# Nanobody substitutions against a bacterial Ig-like domain

The target was a bacterial Ig-like domain-containing protein from Bacteroidota.

Target sequence: MWIKKNADGSSNSFNFTPPSGSAAQVKEVLFPIAEVQVPAYAATLAVTIKQMETFLQPATLTGAVTINVTVDAQVTPGAKLHLKLTADGTQCIATIGTGFDAAAPDLTVAISSTVFKSYTYDGTAFVPS

Starting nanobody, numbered sequentially rather than by an antibody scheme: QVQLVESGGGLVQPGGSLRLSCAASGSGLEMKYSGWYRQAPGEQRESVASMDSKGNTDYADSVKGRFTISRDNAKNTVALQMNSLKPEDTAVYYCHANIPLGRLKYDYWGQGTQVTVSS

A model of the two together, with the target as the first chain:
């Protein structure tokens, strides 16, 4: 069974035997475009989430950071936010701030390390996945 | 409405000390994260010191060993002890706190307090 994913995040399913040599191309057409944001380091990052799937990858942290998010009106429950945080010469604390569920923990990024964390929007806040 | 109020800034000679304090107005509040930022004229605001809900601390490299952040949860206050002050520490210092209200967390900033280190 092949699943078509549209750019708006909707899915269609269909059953057929793909023509010889076409399966990989069908998969590539079906994947929606994810938003990637790469803000420069700042002590407070104000990020607007505009798509149903967002990769937020700030530049290497040089100190503590507070990450605050807002969502555009087209972003509905089920949206995914994938956070990638990288520290270099010092350990950094990332405060998971506005737009996230109050229970979402802050993140410690160890010296010379990278932390990944994903969140799902429930219509009110991003909740750790 | 929650407000953060800083105090303790002023003029000091190089090598001197100051203690900044920040109090959150309101009752029943819990500061999950608190920290101090500073901004010199013409520069971007930079993080100086921070403390998370578990008491883990983080410091800018330029202040490590000289500055100490502390928190008194009973008084809803955060302090910054600044020792061995240098002219490069001259800036407006801002208190920052992330405070949960219901399911959401909100950022609050103080008005800033001037610290001037000069001979």
């Amino acid at each position: 069974m092949w699943i078509k994913k549209n750019a708006d995040g909707s899915s269609n399913s269909f059953n057929f035997t793909p023509p010889s040599g076409s399966a990989a191309q069908v998969k590539e057409v079906l994947f929606p475009i994810a938003e990637v944001q790469v803000p420069a380091y700042a002590a407070t990052l104000a990020v607007t989430i505009k798509q149903m799937e967002t990769f937020l990858q700030p530049a290497t942290l040089t100190g503590a950071v507070t990450i605050n998010v807002t969502v555009d009106a087209q972003v509905t429950p089920g949206a995914k936010l994938h956070l990638k945080l990288t520290a270099d010469g010092t350990q950094c604390i990332a405060t998971i701030g506005t737009g996230f569920d109050a229970a979402a923990p802050d993140l410690t990024v160890a010296i010379s390390s990278t932390v990944f964390k994903s969140y799902t929007y429930d219509g009110t806040a991003f909740v750790p996945s | 409405q929650v407000q953060l109020v800083e105090s303790g800034g002023g003029l000091v000679q190089p090598g001197g000390s100051l203690r900044l304090s920040c109090a959150a107005s309101g009752s029943g509040l819990e500061m999950k994260y608190s920290g101090w930022y500073r901004q010199a004229p013409g520069e971007q605001r930079e993080s100086v010191a921070s403390m998370d809900s578990k008491g883990n601390t983080d410091y800018a490299d330029s202040v490590k060993g000289r500055f100490t952040i502390s928190r008194d949860n009973a008084k809803n206050t955060v302090a910054l002890q600044m020792n061995s002050l240098k002219p490069e520490d001259t800036a407006v210092y801002y208190c920052h706190a992330n405070i949960p209200l219901g399911r959401l967390k909100y950022d609050y900033w103080g008005q800033g307090t001037q610290v001037t280190v000069s001979s």

All structures and binding effects described here were model predictions, not experimental findings.

## CDR1 and CDR2

In trial 1, given Lys32 to Arg and Asp58 to Ala, predicted binding rose. Lys32 had only grazed target Asp106, whereas Arg32 hydrogen-bonded to the backbone of target Ala102. Ala58 kept the contact with target Ile93, plausibly suiting that hydrophobic residue better than a carboxylate had. Neither substitution was isolated, and both entered the reference, the best design so far.

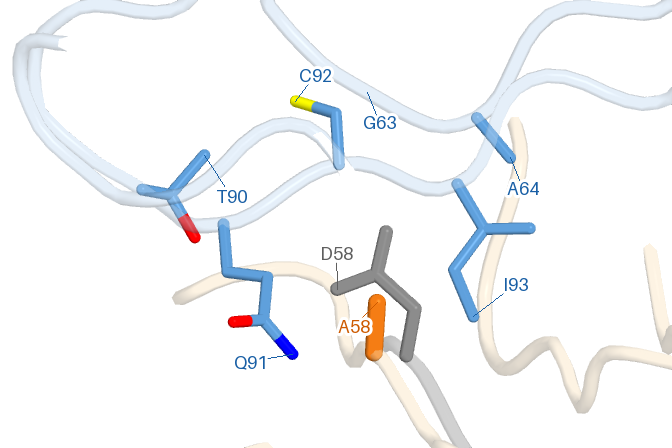
Asp58 to Ala near target Cys92 and Ile93, with the old side chain gray, the new one orange and target residues blue. The close-ups each come from a single predicted structure, whose polar contacts are dashed; the description keeps to bonds found in a majority of the models.

## CDR3

For His96 to Phe, in trial 2, modelled binding suffered. Both rings lay against target Thr66, so no new contact appeared, while binder Ser53 lost its backbone hydrogen bond to target Asp106. The reference stayed unchanged.

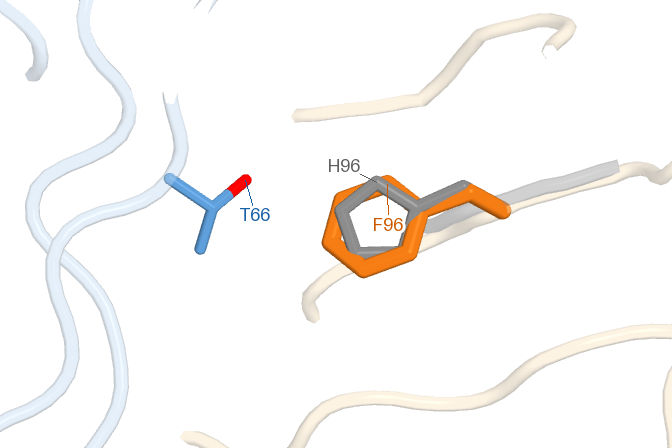
His96 to Phe beside target Thr66.

Trial 3 combined Asn98 to Gln, Leu104 to Lys and Lys105 to Glu, and gave a binder predicted to be severely impaired. No reliable pose emerged, and the variant was dropped. Asn98 had rested against target Thr95, and Lys105 had hydrogen-bonded to the backbone of target Ile96 and Ala104. Glutamate cannot donate such bonds, a possible cause.

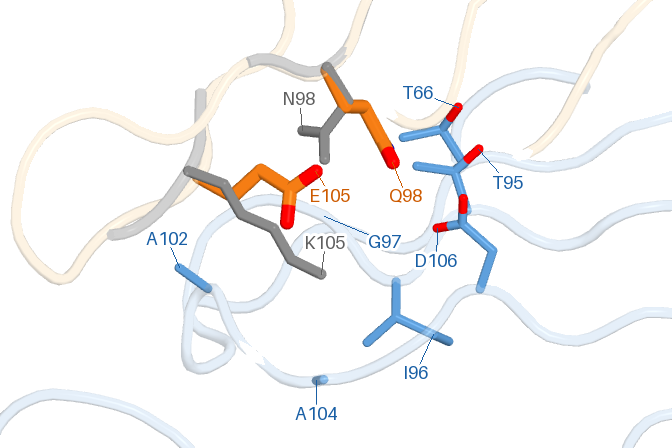
Lys105 to Glu and Asn98 to Gln, laid onto the earlier design's pose near target Thr95, Ile96 and Ala104.

With Asp107 to Gln, in trial 4, the modelled association seemed to improve. The longer, neutral side chain kept the hydrogen bond to target Asn68. Binder Asn56 gained a hydrogen bond to target Thr108, and binder Asn98 one to the backbone of target Ile96, apparently outweighing contacts lost elsewhere. Gln107 was carried forward.

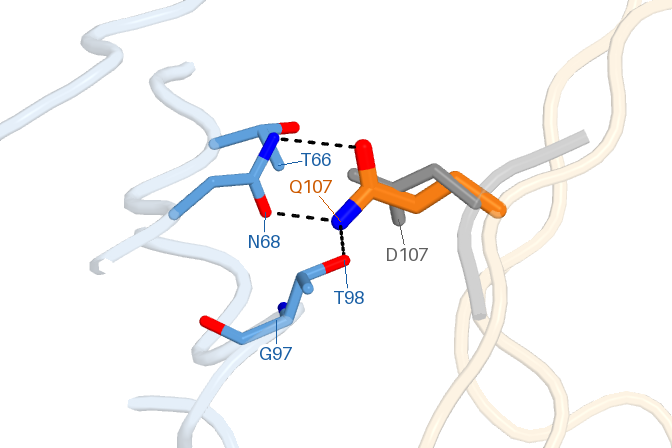
Asp107 to Gln near target Thr66 and Asn68.

## The surface around target Ile93 and Thr95

Given Tyr33 to Asn, in trial 5, predicted binding dropped. Tyr33 had no stable contact in the reference, whereas Asn33 hydrogen-bonded to target Thr95 and, through backbone, to target Asp106. Binder Ser47 lost contact with target Ala64, but the contacts did not clearly explain the decline. The substitution was set aside.

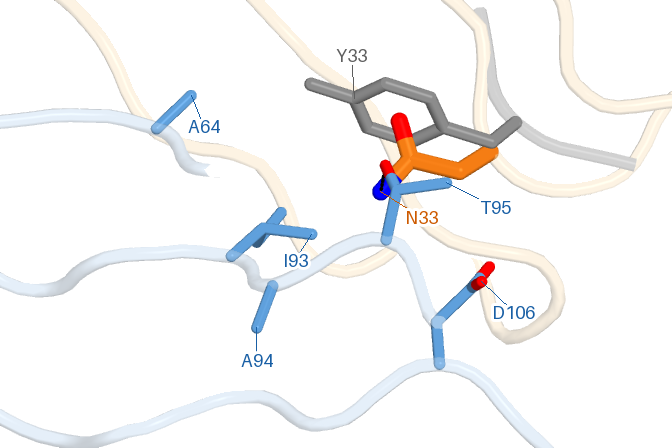
Tyr33 to Asn near target Thr95 and Asp106.

For Glu30 to Lys with His96 to Phe, in trial 6, computed binding suffered greatly. Neither residue at position 30 held a contact, and Phe96 merely brushed target Thr66 and Thr95. Binder Lys105 lost contact with target Gly97, a small change for so large a decline. Neither substitution was kept.

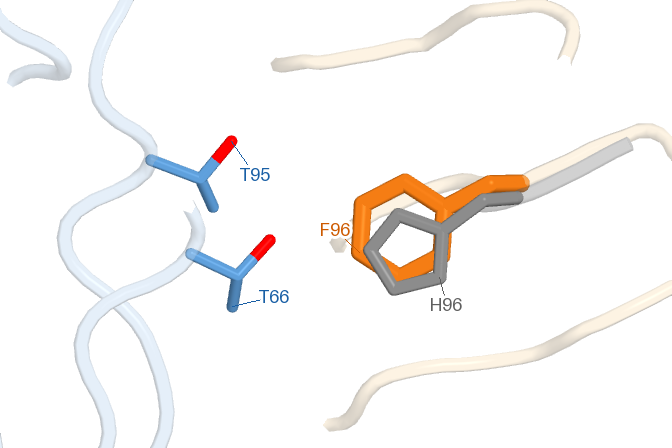
His96 to Phe near target Thr66 and Thr95.

Trial 7, Ala58 to Asn with Gln107 to Asp, yielded a much weaker predicted binder. Asn58 hydrogen-bonded to the backbone of target Gln91 but gave up alanine's contact with target Cys92. Asp107 lacked the hydrogen bond to target Asn68, and binder Asn98 lost its bond to target Ile96, reversing a gain from trial 4. The reference stood.

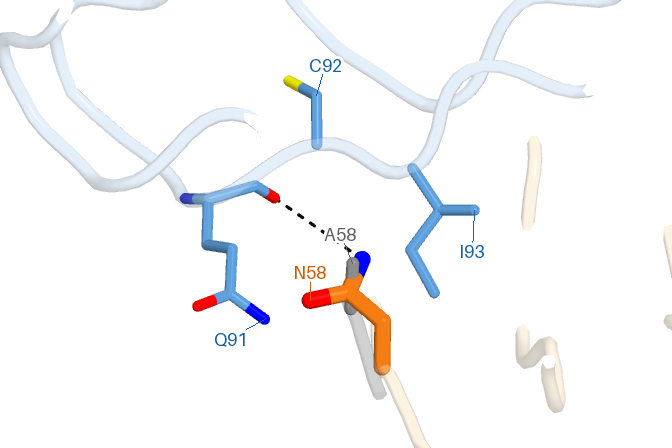
Ala58 to Asn near target Gln91, Cys92 and Ile93.

With Tyr33 to Asn and Lys54 to Asp, in trial 8, the predicted association appeared to improve. Asn33 bonded as in trial 5 and also lay against target Ile93. Binder Arg32 gained a hydrogen bond to the backbone of target Ala104, and binder Asn98 one to target Asp106. Only Asp54 distinguished this variant from trial 5, yet neither residue at that position held a contact, suggesting an indirect effect. Both substitutions joined the reference.

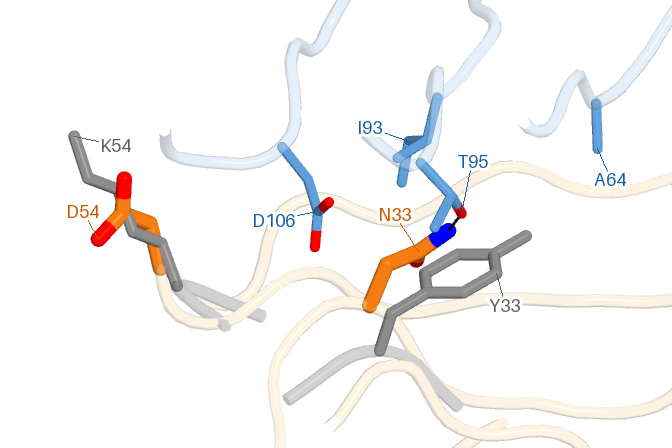
Tyr33 to Asn and Lys54 to Asp, with target Ile93, Thr95 and Asp106.

## The target loop around Asp101 and Ala102

In trial 9, given Arg32 to Glu and Lys105 to Arg, predicted binding dropped sharply. No dependable pose remained, and the pair was discarded. Arg32 had bonded to the backbone of target Ala102 and Ala104, which glutamate probably could not do. Arg105 preserved the charge but may have fitted poorly where lysine had lain against target Phe100 and Ala102.

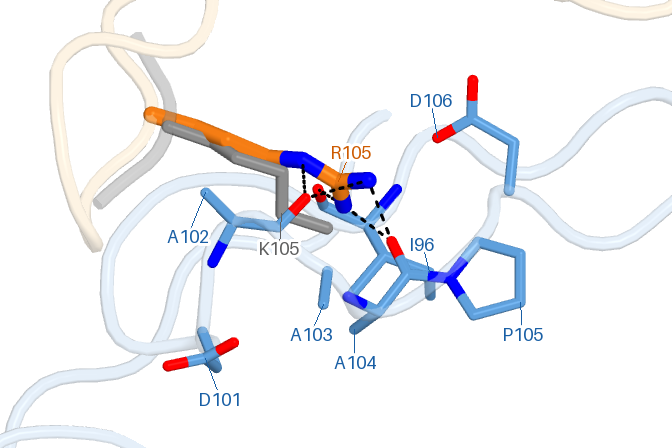
Lys105 to Arg near target Ile96, Ala102 and Ala104.

For Gly102 to Asp with Lys105 to Ile, in trial 10, modelled binding suffered heavily. The complex could not be placed reliably, and neither substitution was retained. Isoleucine lacked the amine that had bonded to the target backbone, while Asp102 introduced a negative charge near the acidic target loop, which glycine had only skimmed.

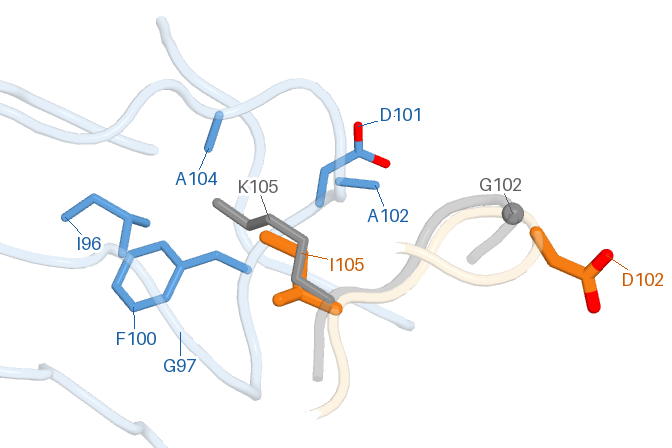
Lys105 to Ile and Gly102 to Asp near target Ile96, Asp101 and Ala102.

Trial 11, Arg103 to Phe with Gln107 to Pro, produced a binder predicted to be greatly impaired. It had no credible pose and was dropped. Phenylalanine could not replace arginine's salt bridges with target Asp101 and Asp122, nor proline the hydrogen bond to target Asn68. Either loss could have been responsible.

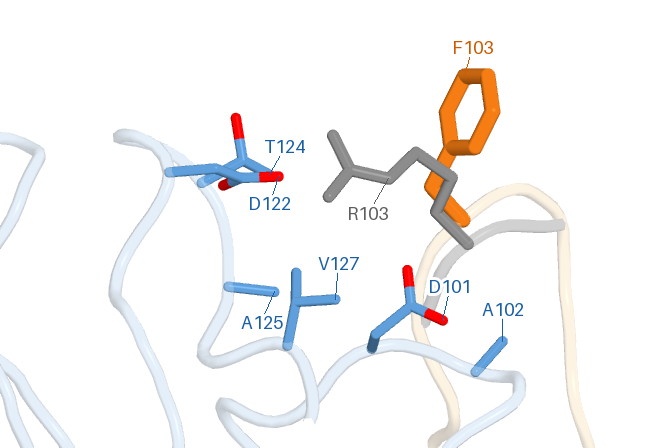
Arg103 to Phe near target Asp101 and Asp122.

## CDR2 and the neighbouring loops

With Ala58 to Thr, Pro100 to Ser and Leu104 to Ile, in trial 12, the computed association seemed to deteriorate markedly. The pose became uncertain, and the reference was kept. Branched threonine may have crowded target Cys92 and Ile93. Pro100 and Leu104 had made only glancing contacts, so any harm there may have involved loop shape.

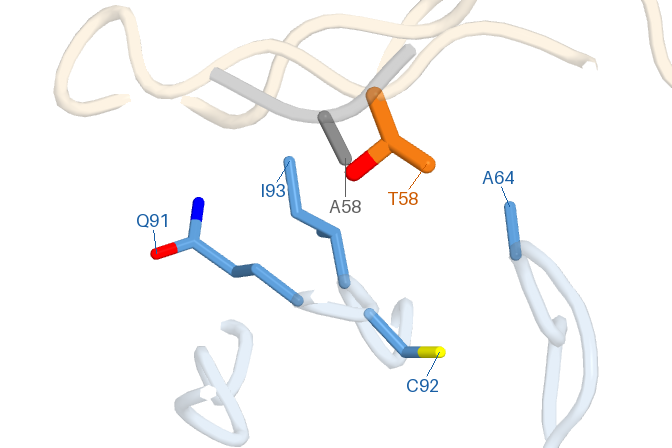
Ala58 to Thr near target Cys92 and Ile93.

Given Thr57 to Met, in trial 13, predicted binding fell. The backbone hydrogen bond to target Gln91 persisted and methionine added no contact, leaving the decline unexplained. Thr57 was retained.

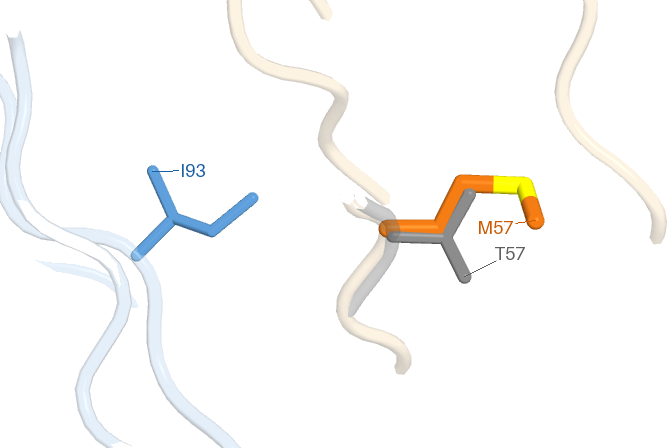
Thr57 to Met near target Ile93.

For Glu30 to Lys, Asn33 to Tyr and Ala58 to Asp, in trial 14, modelled binding suffered badly. Lys30 again held no contact. Tyr33 lay against target Ile93 and Thr95 without asparagine's hydrogen bonds, and Asp58 exchanged contact with target Cys92 for a bond to the backbone of target Ala64. The bonds that binder Arg32 and Asn98 had gained in trial 8 also disappeared. The reference stood.

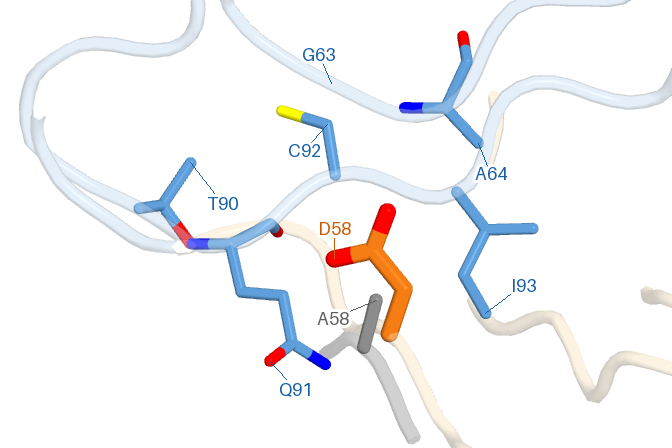
Ala58 to Asp near target Ala64, Cys92 and Ile93.

Trial 15 combined His96 to Phe, Pro100 to Ala and Leu104 to Phe, and gave a greatly improved predicted binder. Phe104 settled against target Thr124, which leucine had only grazed, while positions 96 and 100 kept their light contacts. Binder Lys105 gained contact with target Gly97 and hydrogen bonds involving the backbone at target Thr98 and Asp101, although binder Arg32 lost its bond to target Ala104. Replacing proline may have let CDR3 seat more closely, but no substitution could be credited alone, and Phe96 had previously appeared only in poorer variants. All three were kept.

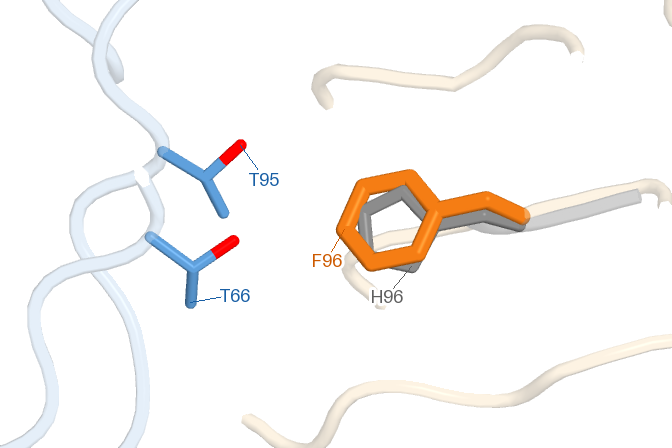
His96 to Phe near target Thr66 and Thr95.

## The overall interface

The trial 15 variant was the best design, with a confidently modelled interface and far better predicted binding than the start.

Final sequence: QVQLVESGGGLVQPGGSLRLSCAASGSGLEMRNSGWYRQAPGEQRESVASMDSDGNTAYADSVKGRFTISRDNAKNTVALQMNSLKPEDTAVYYCFANIALGRFKYQYWGQGTQVTVSS

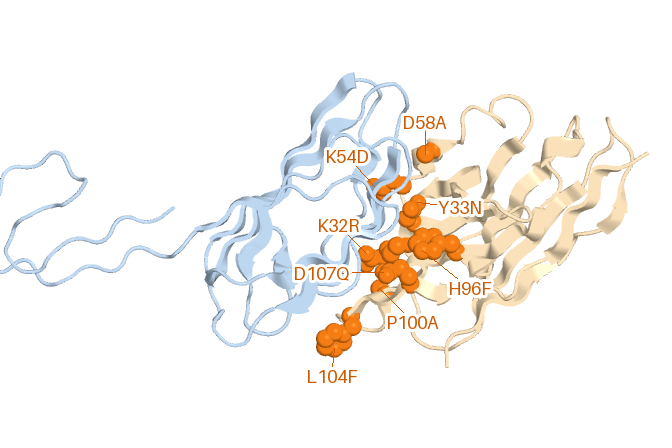
The final complex, with the target pale blue, the binder pale orange and side chains differing from the start as orange spheres.

The predictions favored positively charged hydrogen-bond donors around the target's acidic loop: binder Arg103 for target Asp101 and Asp122, and binder Lys105 and Arg32 for the nearby backbone. They favored neutral amides at binder positions 33 and 98 for target Thr95 and Asp106, with Asn33 helping only alongside Asp54, and at position 107 for target Asn68. Small, nonpolar Ala58 suited target Cys92 and Ile93, and aromatic Phe104, accompanied by Phe96 and Ala100, suited target Thr124.

The predictions disfavored methionine at binder position 57 and, always within combined substitutions, lysine at 30, glutamate at 32, larger polar residues at 58, and replacement of Arg103 or of Lys105, the latter even by arginine.